The target is a cupin domain-containing protein from Micrococcales.

Target sequence: MLQATTIILEHTSIPPEQVVEGSPTTGLAVLVEGTPEIGVWEHTPGVSTDIEVDELHVVLAGDATLEIEGHETLYLVPGAIVRLTTGMRTTWTVRETLRKLYVA

Starting nanobody, numbered sequentially along the chain: QVQLVESGGGVVQPGRSLRLSCAASGFLSVHTVLGWYRQAPGKQRELVASIRRLVDYTNYADSVKGRFTISRDNSKNTMYLQMNSLKPEDTAVYYCATWFPGFSPYSPYAHWGQGTQVTVSS

Predicted structure:
């Protein structure tokens, strides 16, 4: 049995060219290697950009706004389920550390 | 286990080109970052270029921008570093590496090749 809400993630800084505001960090752990890959990701408060891969995720904790170019802005709170596709250009505005379980 | 094998190093004259290859085997996460580090004699290892495995997102050290190009071929699990307009200061051992954004490049989830020598001299 795995506890996605409580596993400890080691964090590192986000590449500076992806940081818009603050000094956010991210953590990632791969829980299940394979197809699908299942893991836990988190992002501390701050604003960053990214280019996404195909995945489905559920927000486990936190508070954030996710902007996706060409799509409606999403408000992320625990229980939110989002599908991302490869090549989506995103902006993550994180107010409280956001943790998600992803399936990719 | 992820295994990385570099090739393509050698001795070349200034102004010439080399192409490095890195073949990867084993599990690669959808979030994997692939990259090249180099270490010159008496200096610390430095990032040269990186590319995301599954999206077109690249980064380059300022000293190589416009001269070096990183690329990948996911069908062969191989990445490349095209090094044009080589200078004596590019002389170093070049290391292929994979890592995750959420882990240190020195963590158990980071993987390194054994390195390939590039020497640029008259």
């Amino acid at each position: 049995m795995l506890q996605a809400t409580t596993i400890i993630l080691e964090h590192t800084s986000i590449p500076p060219e992806q940081v818009v505001e603050g000094s956010p960090t991210t953590g990632l752990a791969v829980l299940v290697e394979g197809t699908p890959e299942i893991g836990v990701w988190e992002h501390t408060p701050g604003v960053s950009t990214d280019i996404e891969v195909d995945e489905l995720h559920v927000v486990l904790a936190g508070d954030a706004t996710l902007e996706i170019e060409g799509h409606e802005t999403l408000y992320l709170v625990p229980g939110a389920i989002v599908r991302l596709t490869t090549g989506m250009r995103t902006t993550w505005t994180v107010r409280e550390t956001l943790r998600k379980l992803y399936v990719a | 286990q992820v295994q990385l094998v570099e090739s393509g190093g050698g001795v070349v004259q200034p102004g010439r080109s080399l192409r490095l290859s890195c073949a990867a085997s084993g599990f690669l996460s959808v979030h994997t970052v692939l990259g090249w580090y180099r270490q010159a004699p008496g200096k610390q290892r430095e990032l040269v270029a990186s590319i995301r495995r599954l999206v077109d997102y690249t980064n380059y050290a300022d000293s190589v921008k416009g001269r070096f190009t990183i690329s990948r071929d996911n069908s062969k699990n191989t990445m490349y570093l095209q090094m044009n307009s080589l200078k004596p200061e590019d002389t170093a051992v070049y290391y292929c590496a994979t890592w995750f954004p959420g882990f240190s490049p020195y963590s158990p989830y980071a993987h390194w090749g054994q390195g390939t020598q590039v020497t640029v001299s008259s």

All structures and binding effects described here come from computation, and none has been measured.

## Round 1: Val30His/Phe103Met

With Val30His/Phe103Met in the nanobody, predicted binding is much weaker. The original Val30, in CDR1, makes a backbone hydrogen bond to target Glu37 and nestles against Glu37, Val53 and Ala104. Phe103, in CDR3, rests on target Glu10 and Leu28. The variant cannot be placed reliably, and neither mutation can be blamed alone.

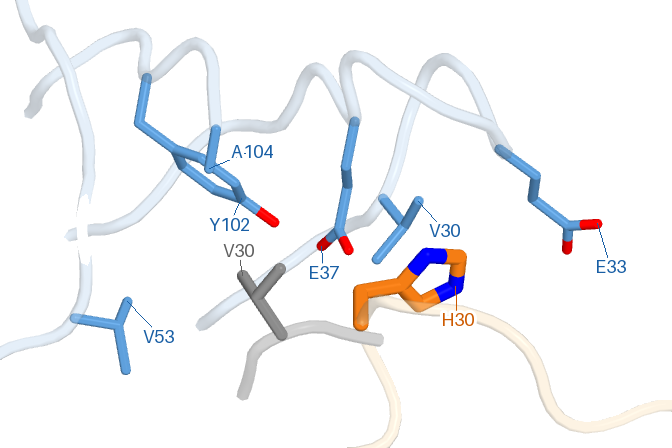
Val30His overlaid on the earlier pose, with the old side chain gray, the new one orange, and target residues including Glu37, Val53 and Ala104 blue. Each close-up shows one of several predicted models, with close polar atoms joined by dashes; a bond that most other predictions lack is treated as absent in the text.

## Round 2: Val55Arg

Val55Arg, in CDR2, sends computed binding sharply down. The valine makes a hydrophobic contact with target Ile51. A long, charged arginine probably suits that spot poorly, though there is no dependable pose to confirm it.

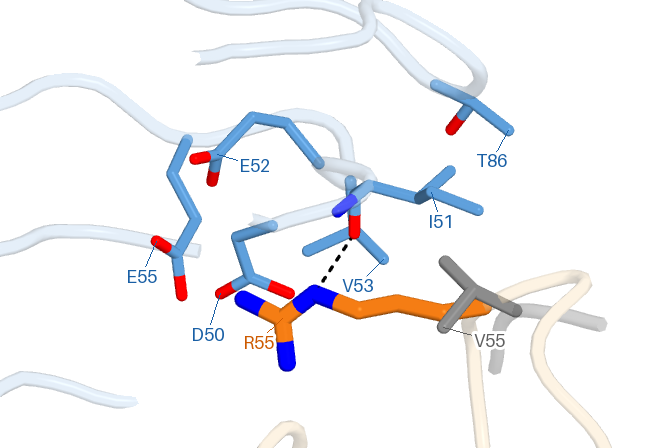
Val55Arg with target Asp50, Ile51 and Glu52.

## Round 3: Val30His/Tyr57Thr

The Val30His/Tyr57Thr variant is a far poorer predicted binder. It gives up both the valine beside target Glu37 and a CDR2 ring that lies against target Gln18 and Ile51. Its placement is uncertain, and either change could be responsible.

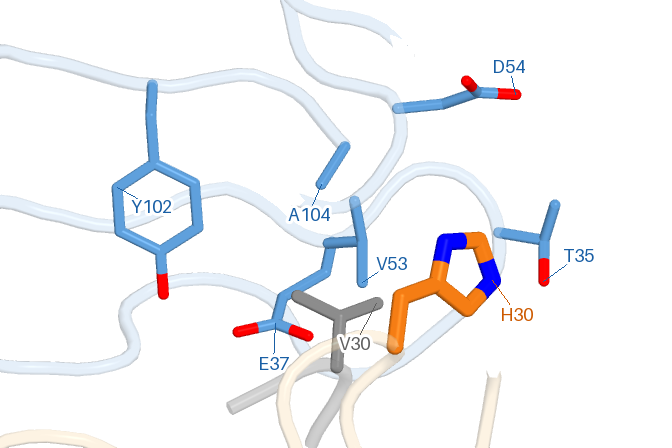
Val30His with target Glu37, Val53 and Ala104.

## Round 4: Ser29Phe/Ser107Thr

Ser29Phe/Ser107Thr is predicted to be strongly deleterious. Binder Ser29 hydrogen-bonds to target Glu37, which a phenylalanine side chain cannot do, while binder Ser107 has no consistent partner. That makes position 29 the likelier culprit, but the pair is tested together and yields no trustworthy pose.

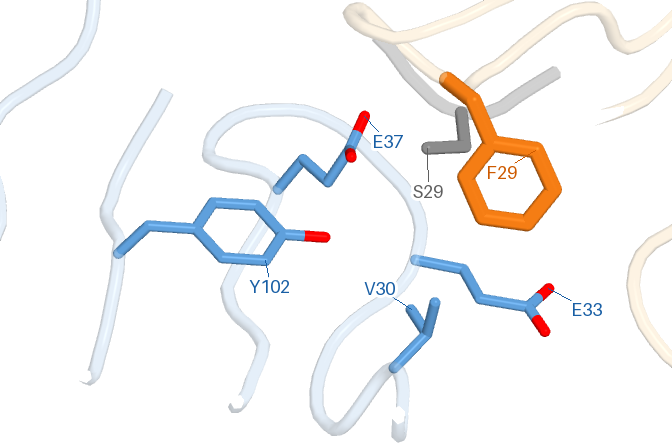
Ser29Phe with target Val30, Glu33 and Glu37.

## Round 5: Val30Tyr

Val30Tyr alone makes the nanobody much less likely to bind, by the model. No convincing arrangement emerges for the complex. The space between target Glu37, Val53 and Ala104 may be too tight for a ring, which would also fit both histidine variants.

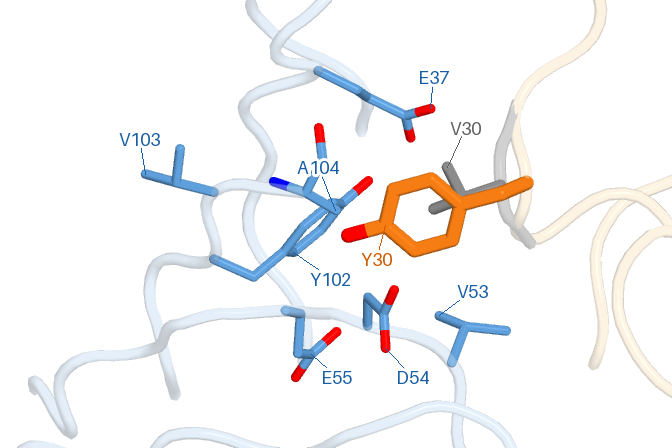
Val30Tyr overlaid on the earlier pose, with target Glu37, Val53 and Ala104.

## Round 6: Arg52Asn

Predicted binding is weaker with Arg52Asn. This CDR2 arginine forms a salt bridge with target Asp50 and a hydrogen bond to the backbone of target Ile51. The shorter, neutral asparagine keeps neither, and new CDR3 contacts with target Glu10 and Thr12 apparently fail to compensate.

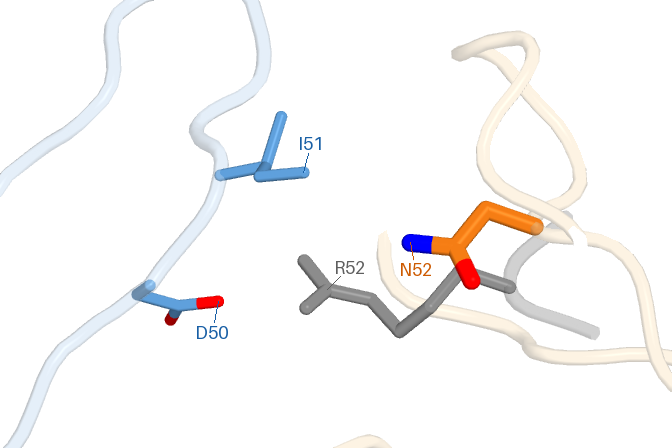
Arg52Asn with target Asp50 and Ile51.

## Round 7: Phe103His

Computed binding falls steeply with Phe103His, leaving the starting design as the incumbent. Histidine is smaller and more polar than the ring that covers target Glu10 and Leu28. Lost hydrophobic contact is a plausible cause, but the variant's pose is too uncertain to tell.

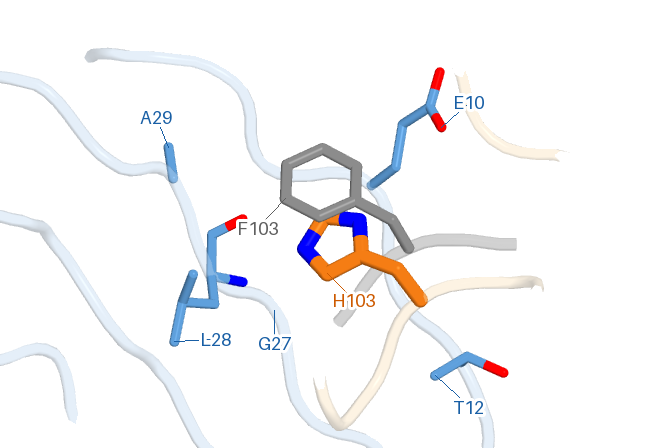
Phe103His overlaid on the earlier pose, with target Glu10, Thr12 and Leu28.

## Round 8: Pro101Ser/Gly102Asn

Pro101Ser/Gly102Asn gives stronger predicted binding and becomes the incumbent. The old CDR3 residues only graze the target, around Thr12. Now Ser101 hydrogen-bonds to target Asp50, and Asn102 makes backbone hydrogen bonds to target Gln18 and Thr26.

The nanobody also settles into a different position. Its Phe103 reaches target Thr26 and Gly27, and its Ser104 pairs backbone to backbone with target Ser13, while its Phe100 leaves target Val30. Replacing a rigid proline and a flexible glycine probably reshapes the loop, but the credit belongs to the pair.

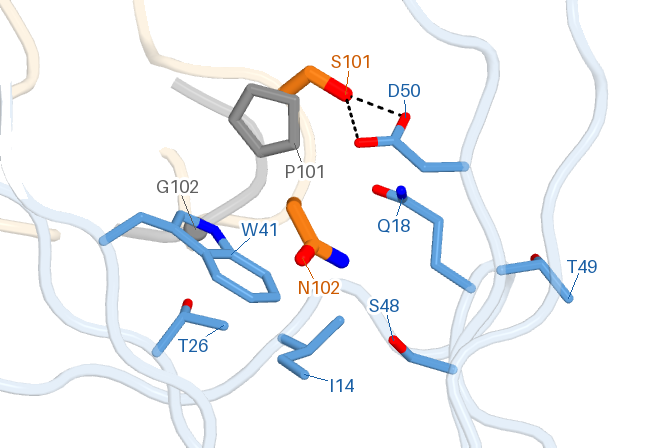
Pro101Ser/Gly102Asn with target Gln18, Thr26 and Asp50, the old binder overlaid on the new pose.

## Round 9: Phe103His

On the new incumbent, Phe103His is predicted to be neutral and is not kept. Histidine preserves the contacts with target Thr26, Gly27 and Leu28, reaches Thr12 and hydrogen-bonds to Thr26. The bonds from Ser101 to target Asp50 and from Asn102 to target Gln18 disappear, perhaps cancelling the gain. The contrast with round 7 shows how much a mutation's effect can depend on its neighbors.

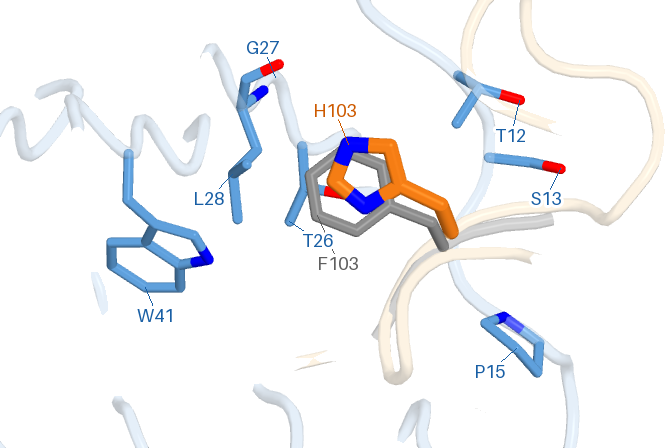
Phe103His with target Thr12, Thr26, Gly27 and Leu28.

## Round 10: Ser104Gln

Ser104Gln leaves computed binding about the same, so serine stays. Glutamine loses the backbone pairing with target Ser13 and only skims that stretch of the target. The Ser101 bond to target Asp50 and the Asn102 bond to target Gln18 also go. The contacts do not explain why this costs so little.

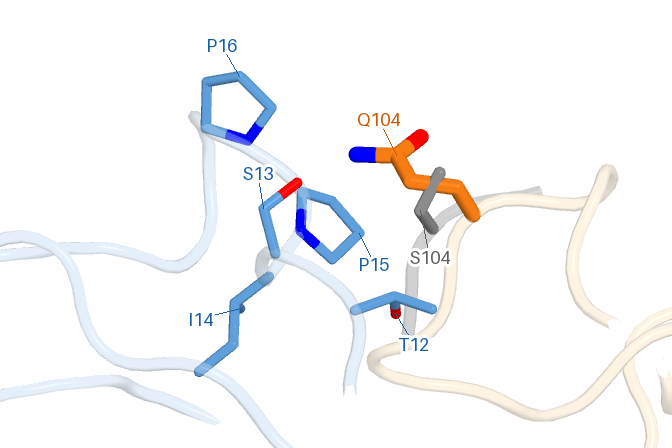
Ser104Gln with target residues Thr12 through Pro16.

## Round 11: His31Tyr

His31Tyr, in CDR1, makes a better predicted binder and is carried forward. The histidine sits against target Leu28 and Tyr102 and hydrogen-bonds to target Glu55. Tyrosine does all of this and also reaches target Val53, so the larger ring seems to add hydrophobic contact while still satisfying the acid.

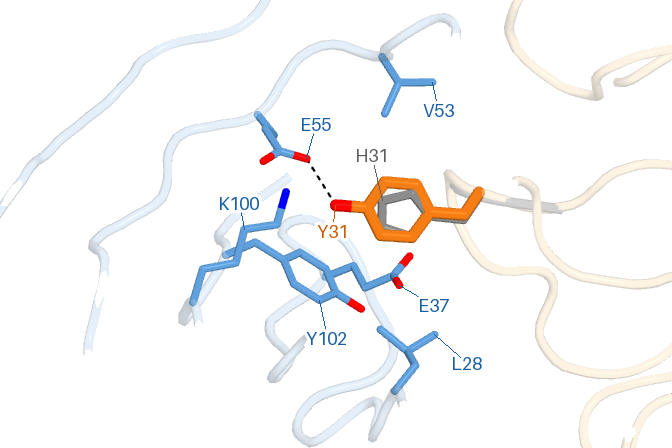
His31Tyr with target Leu28, Val53, Glu55 and Tyr102.

## Round 12: Ser101Tyr

With Ser101Tyr, the model finds the nanobody far less likely to bind. Tyrosine retains the hydrogen bond to target Asp50 and adds one to target Gln18. Elsewhere, despite some gains, Tyr31 loses target Val53, Tyr57 loses target Ile51, and Asn102 loses its backbone bond to target Gln18. Making room for the ring may disturb the wider fit.

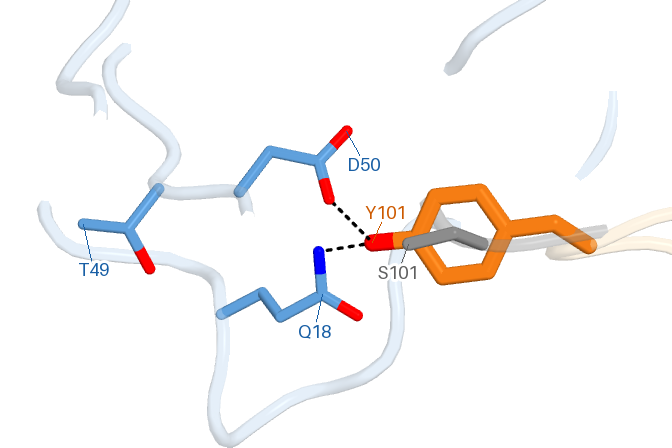
Ser101Tyr with target Gln18, Thr49 and Asp50.

## Round 13: Tyr31Asp/Arg52His

Tyr31Asp/Arg52His weakens predicted binding greatly. Aspartate gives up the ring's contacts and its hydrogen bond to target Glu55, keeping only a faint touch on target Val53. Histidine loses the salt bridge to target Asp50 and the bond to target Ile51. Adding a negative charge while removing a positive one probably suits this acidic surface badly.

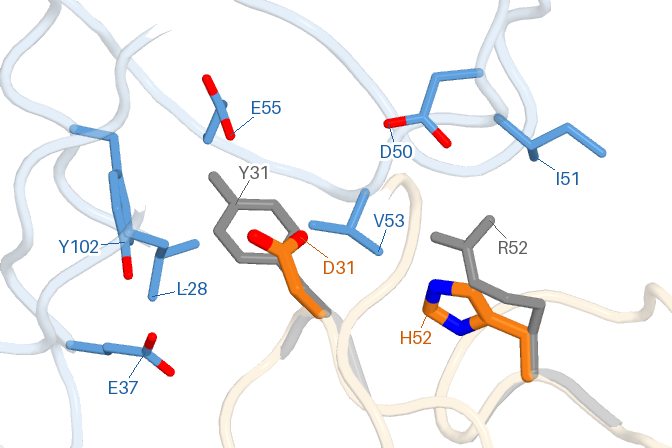
Tyr31Asp/Arg52His with target Asp50, Ile51, Val53 and Glu55.

## Round 14: Phe103Gln

Phe103Gln is predicted to be highly deleterious. In the incumbent, the ring lies across target Thr26, Gly27, Leu28 and Trp41. Glutamine instead hydrogen-bonds to target Thr86 as the nanobody moves, and the CDR3 bonds to target Asp50 and Gln18 break. The patch seems to prefer a flat ring, consistent with histidine being tolerated in round 9.

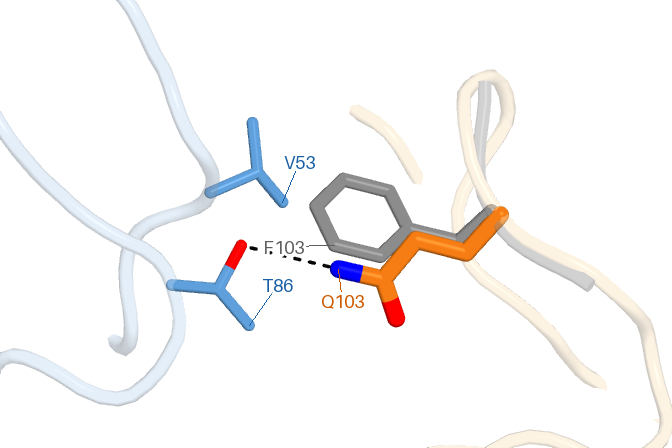
Phe103Gln with target Val53 and Thr86, the old binder overlaid on the new pose.

## Round 15: Arg52Glu/Phe103Met

Computed binding goes a long way down with Arg52Glu/Phe103Met. Glutamate puts a negative charge beside target Asp50, where the salt bridge used to be. Methionine holds on to target Thr26 and Gly27 but misses Leu28 and Trp41. Repulsion and reduced packing may both contribute.

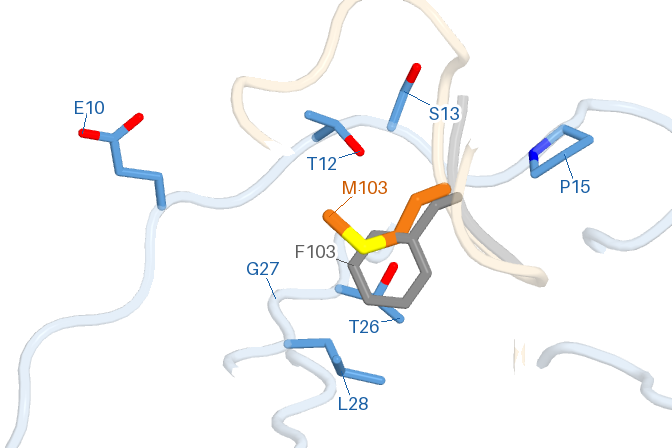
Phe103Met with target Thr26, Gly27 and Leu28.

## Round 16: Arg52Lys/Phe103Met

Arg52Lys/Phe103Met is a poorer predicted binder than the incumbent. Lysine keeps the salt bridge to target Asp50 and leans on target Ile51, but lacks arginine's hydrogen bond to that backbone. Methionine again misses target Leu28 and Trp41. The loss is smaller than in round 15, which suggests that positive charge at binder position 52 matters.

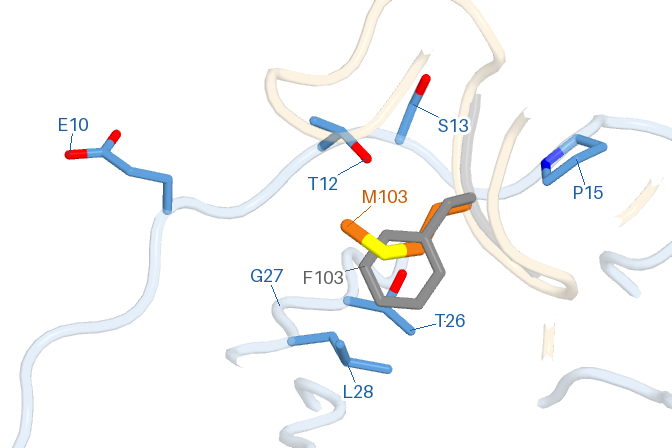
Phe103Met with target Thr12, Thr26, Gly27 and Leu28.

## Round 17: Arg52Lys

With Arg52Lys by itself, predicted binding is much weaker. The salt bridge to target Asp50 survives, but the hydrogen bond to target Ile51 is gone, as is the Asn102 backbone bond to target Gln18. Arginine's broad guanidinium group seems better able to serve Asp50 and Ile51 at once. Why lysine fares worse alone than alongside Phe103Met is unclear from the contacts.

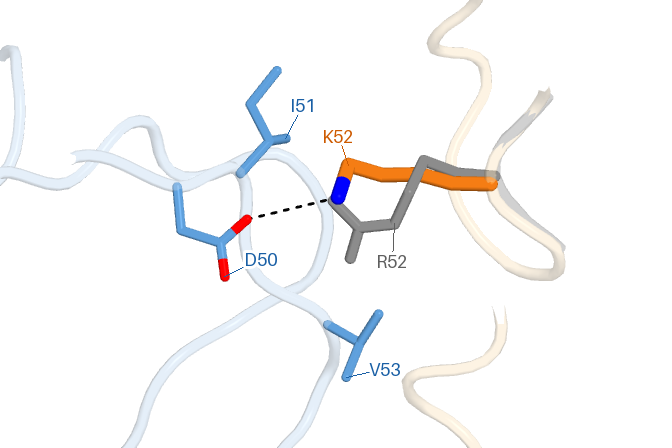
Arg52Lys with target Asp50, Ile51 and Val53.

## Round 18: Phe100Leu

Phe100Leu, in CDR3, is predicted to be beneficial and joins the incumbent. Phenylalanine presses against target Leu28, whereas leucine hardly reaches it. The gains appear next door: Ser101 and Asn102 both add hydrogen bonds to target Gln18, and Asn102 meets target Ile14. The smaller side chain may let the loop seat more closely.

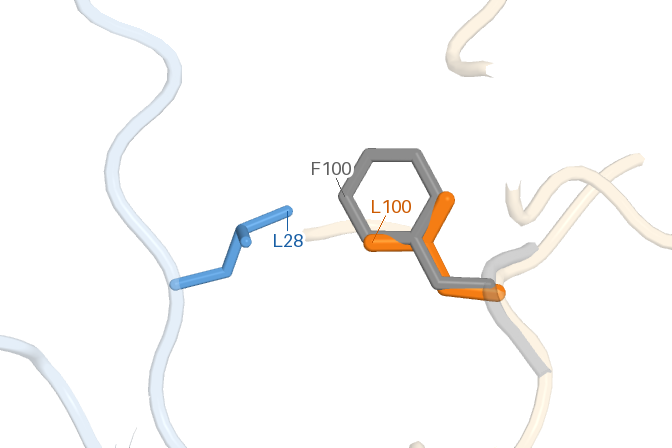
Phe100Leu with target Leu28.

## Round 19: Asn102Leu/Pro108Asp

Asn102Leu/Pro108Asp drives computed binding far down. Leucine keeps the backbone bond to target Thr26 but loses asparagine's hydrogen bonds to target Gln18 and Ser48. Aspartate replaces a proline resting on target Glu10, bringing like charges together. The nanobody moves, and its Phe27 comes away from target Val30, Glu33 and Glu37. Either mutation could be behind the loss.

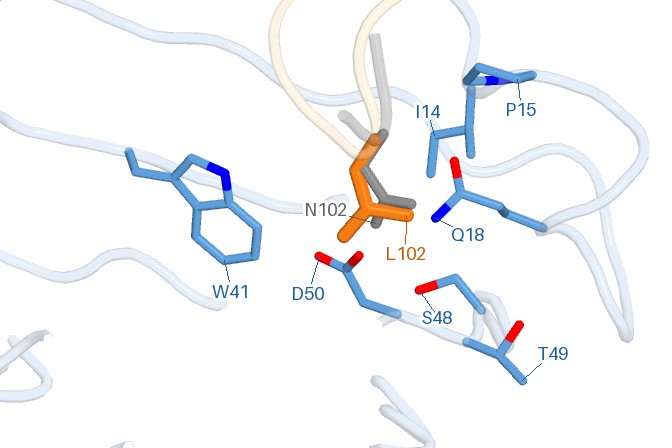
Asn102Leu with target Gln18, Ser48 and Asp50.

## What the predictions favor

The best design carries His31Tyr/Phe100Leu/Pro101Ser/Gly102Asn. Its predicted binding is far stronger than that of the starting nanobody, and its interface is modelled with confidence.

Final sequence: QVQLVESGGGVVQPGRSLRLSCAASGFLSVYTVLGWYRQAPGKQRELVASIRRLVDYTNYADSVKGRFTISRDNSKNTMYLQMNSLKPEDTAVYYCATWLSNFSPYSPYAHWGQGTQVTVSS

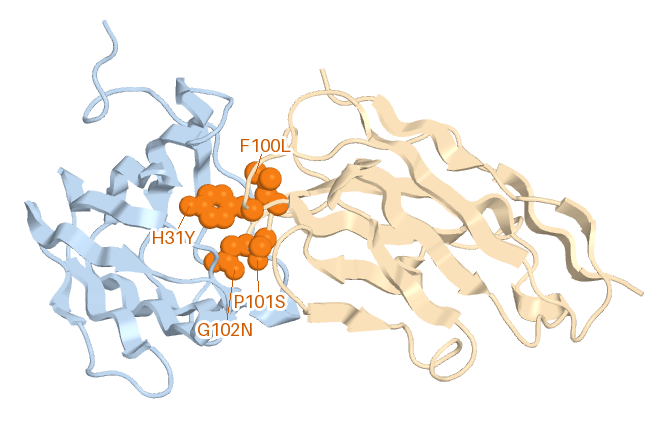
The final complex, with the target pale blue, the binder pale orange and the side chains changed from the start as orange spheres.

In the binder's CDR1, the predictions favor a compact valine at 30 beside target Glu37, and a tyrosine at 31 that joins hydrophobic contact to a hydrogen bond with target Glu55. Phe27 and Ser29 also engage target Glu37, though neither is tested alone. In CDR2, they favor arginine at 52 to link target Asp50 with the Ile51 backbone, a job that even lysine does not complete. Binder Val55 and Tyr57 cover target Ile51.

In CDR3, the preference is for leucine over phenylalanine at 100, followed by small polar residues at 101 and 102 that bond to target Gln18, Thr26, Ser48 and Asp50. Position 103 does best with an aromatic ring over target Thr26, Gly27 and Leu28, with histidine matching phenylalanine only after the changes at 101 and 102. Binder Ser104 and Tyr109 add hydrogen bonds to the target's backbone.

The predictions disfavor bulky rings at binder positions 30 and 101, arginine at 55 and glutamine at 103. Acidic side chains facing target Glu10, Asp50 or Glu55 also look worth avoiding, although each appears only alongside another mutation.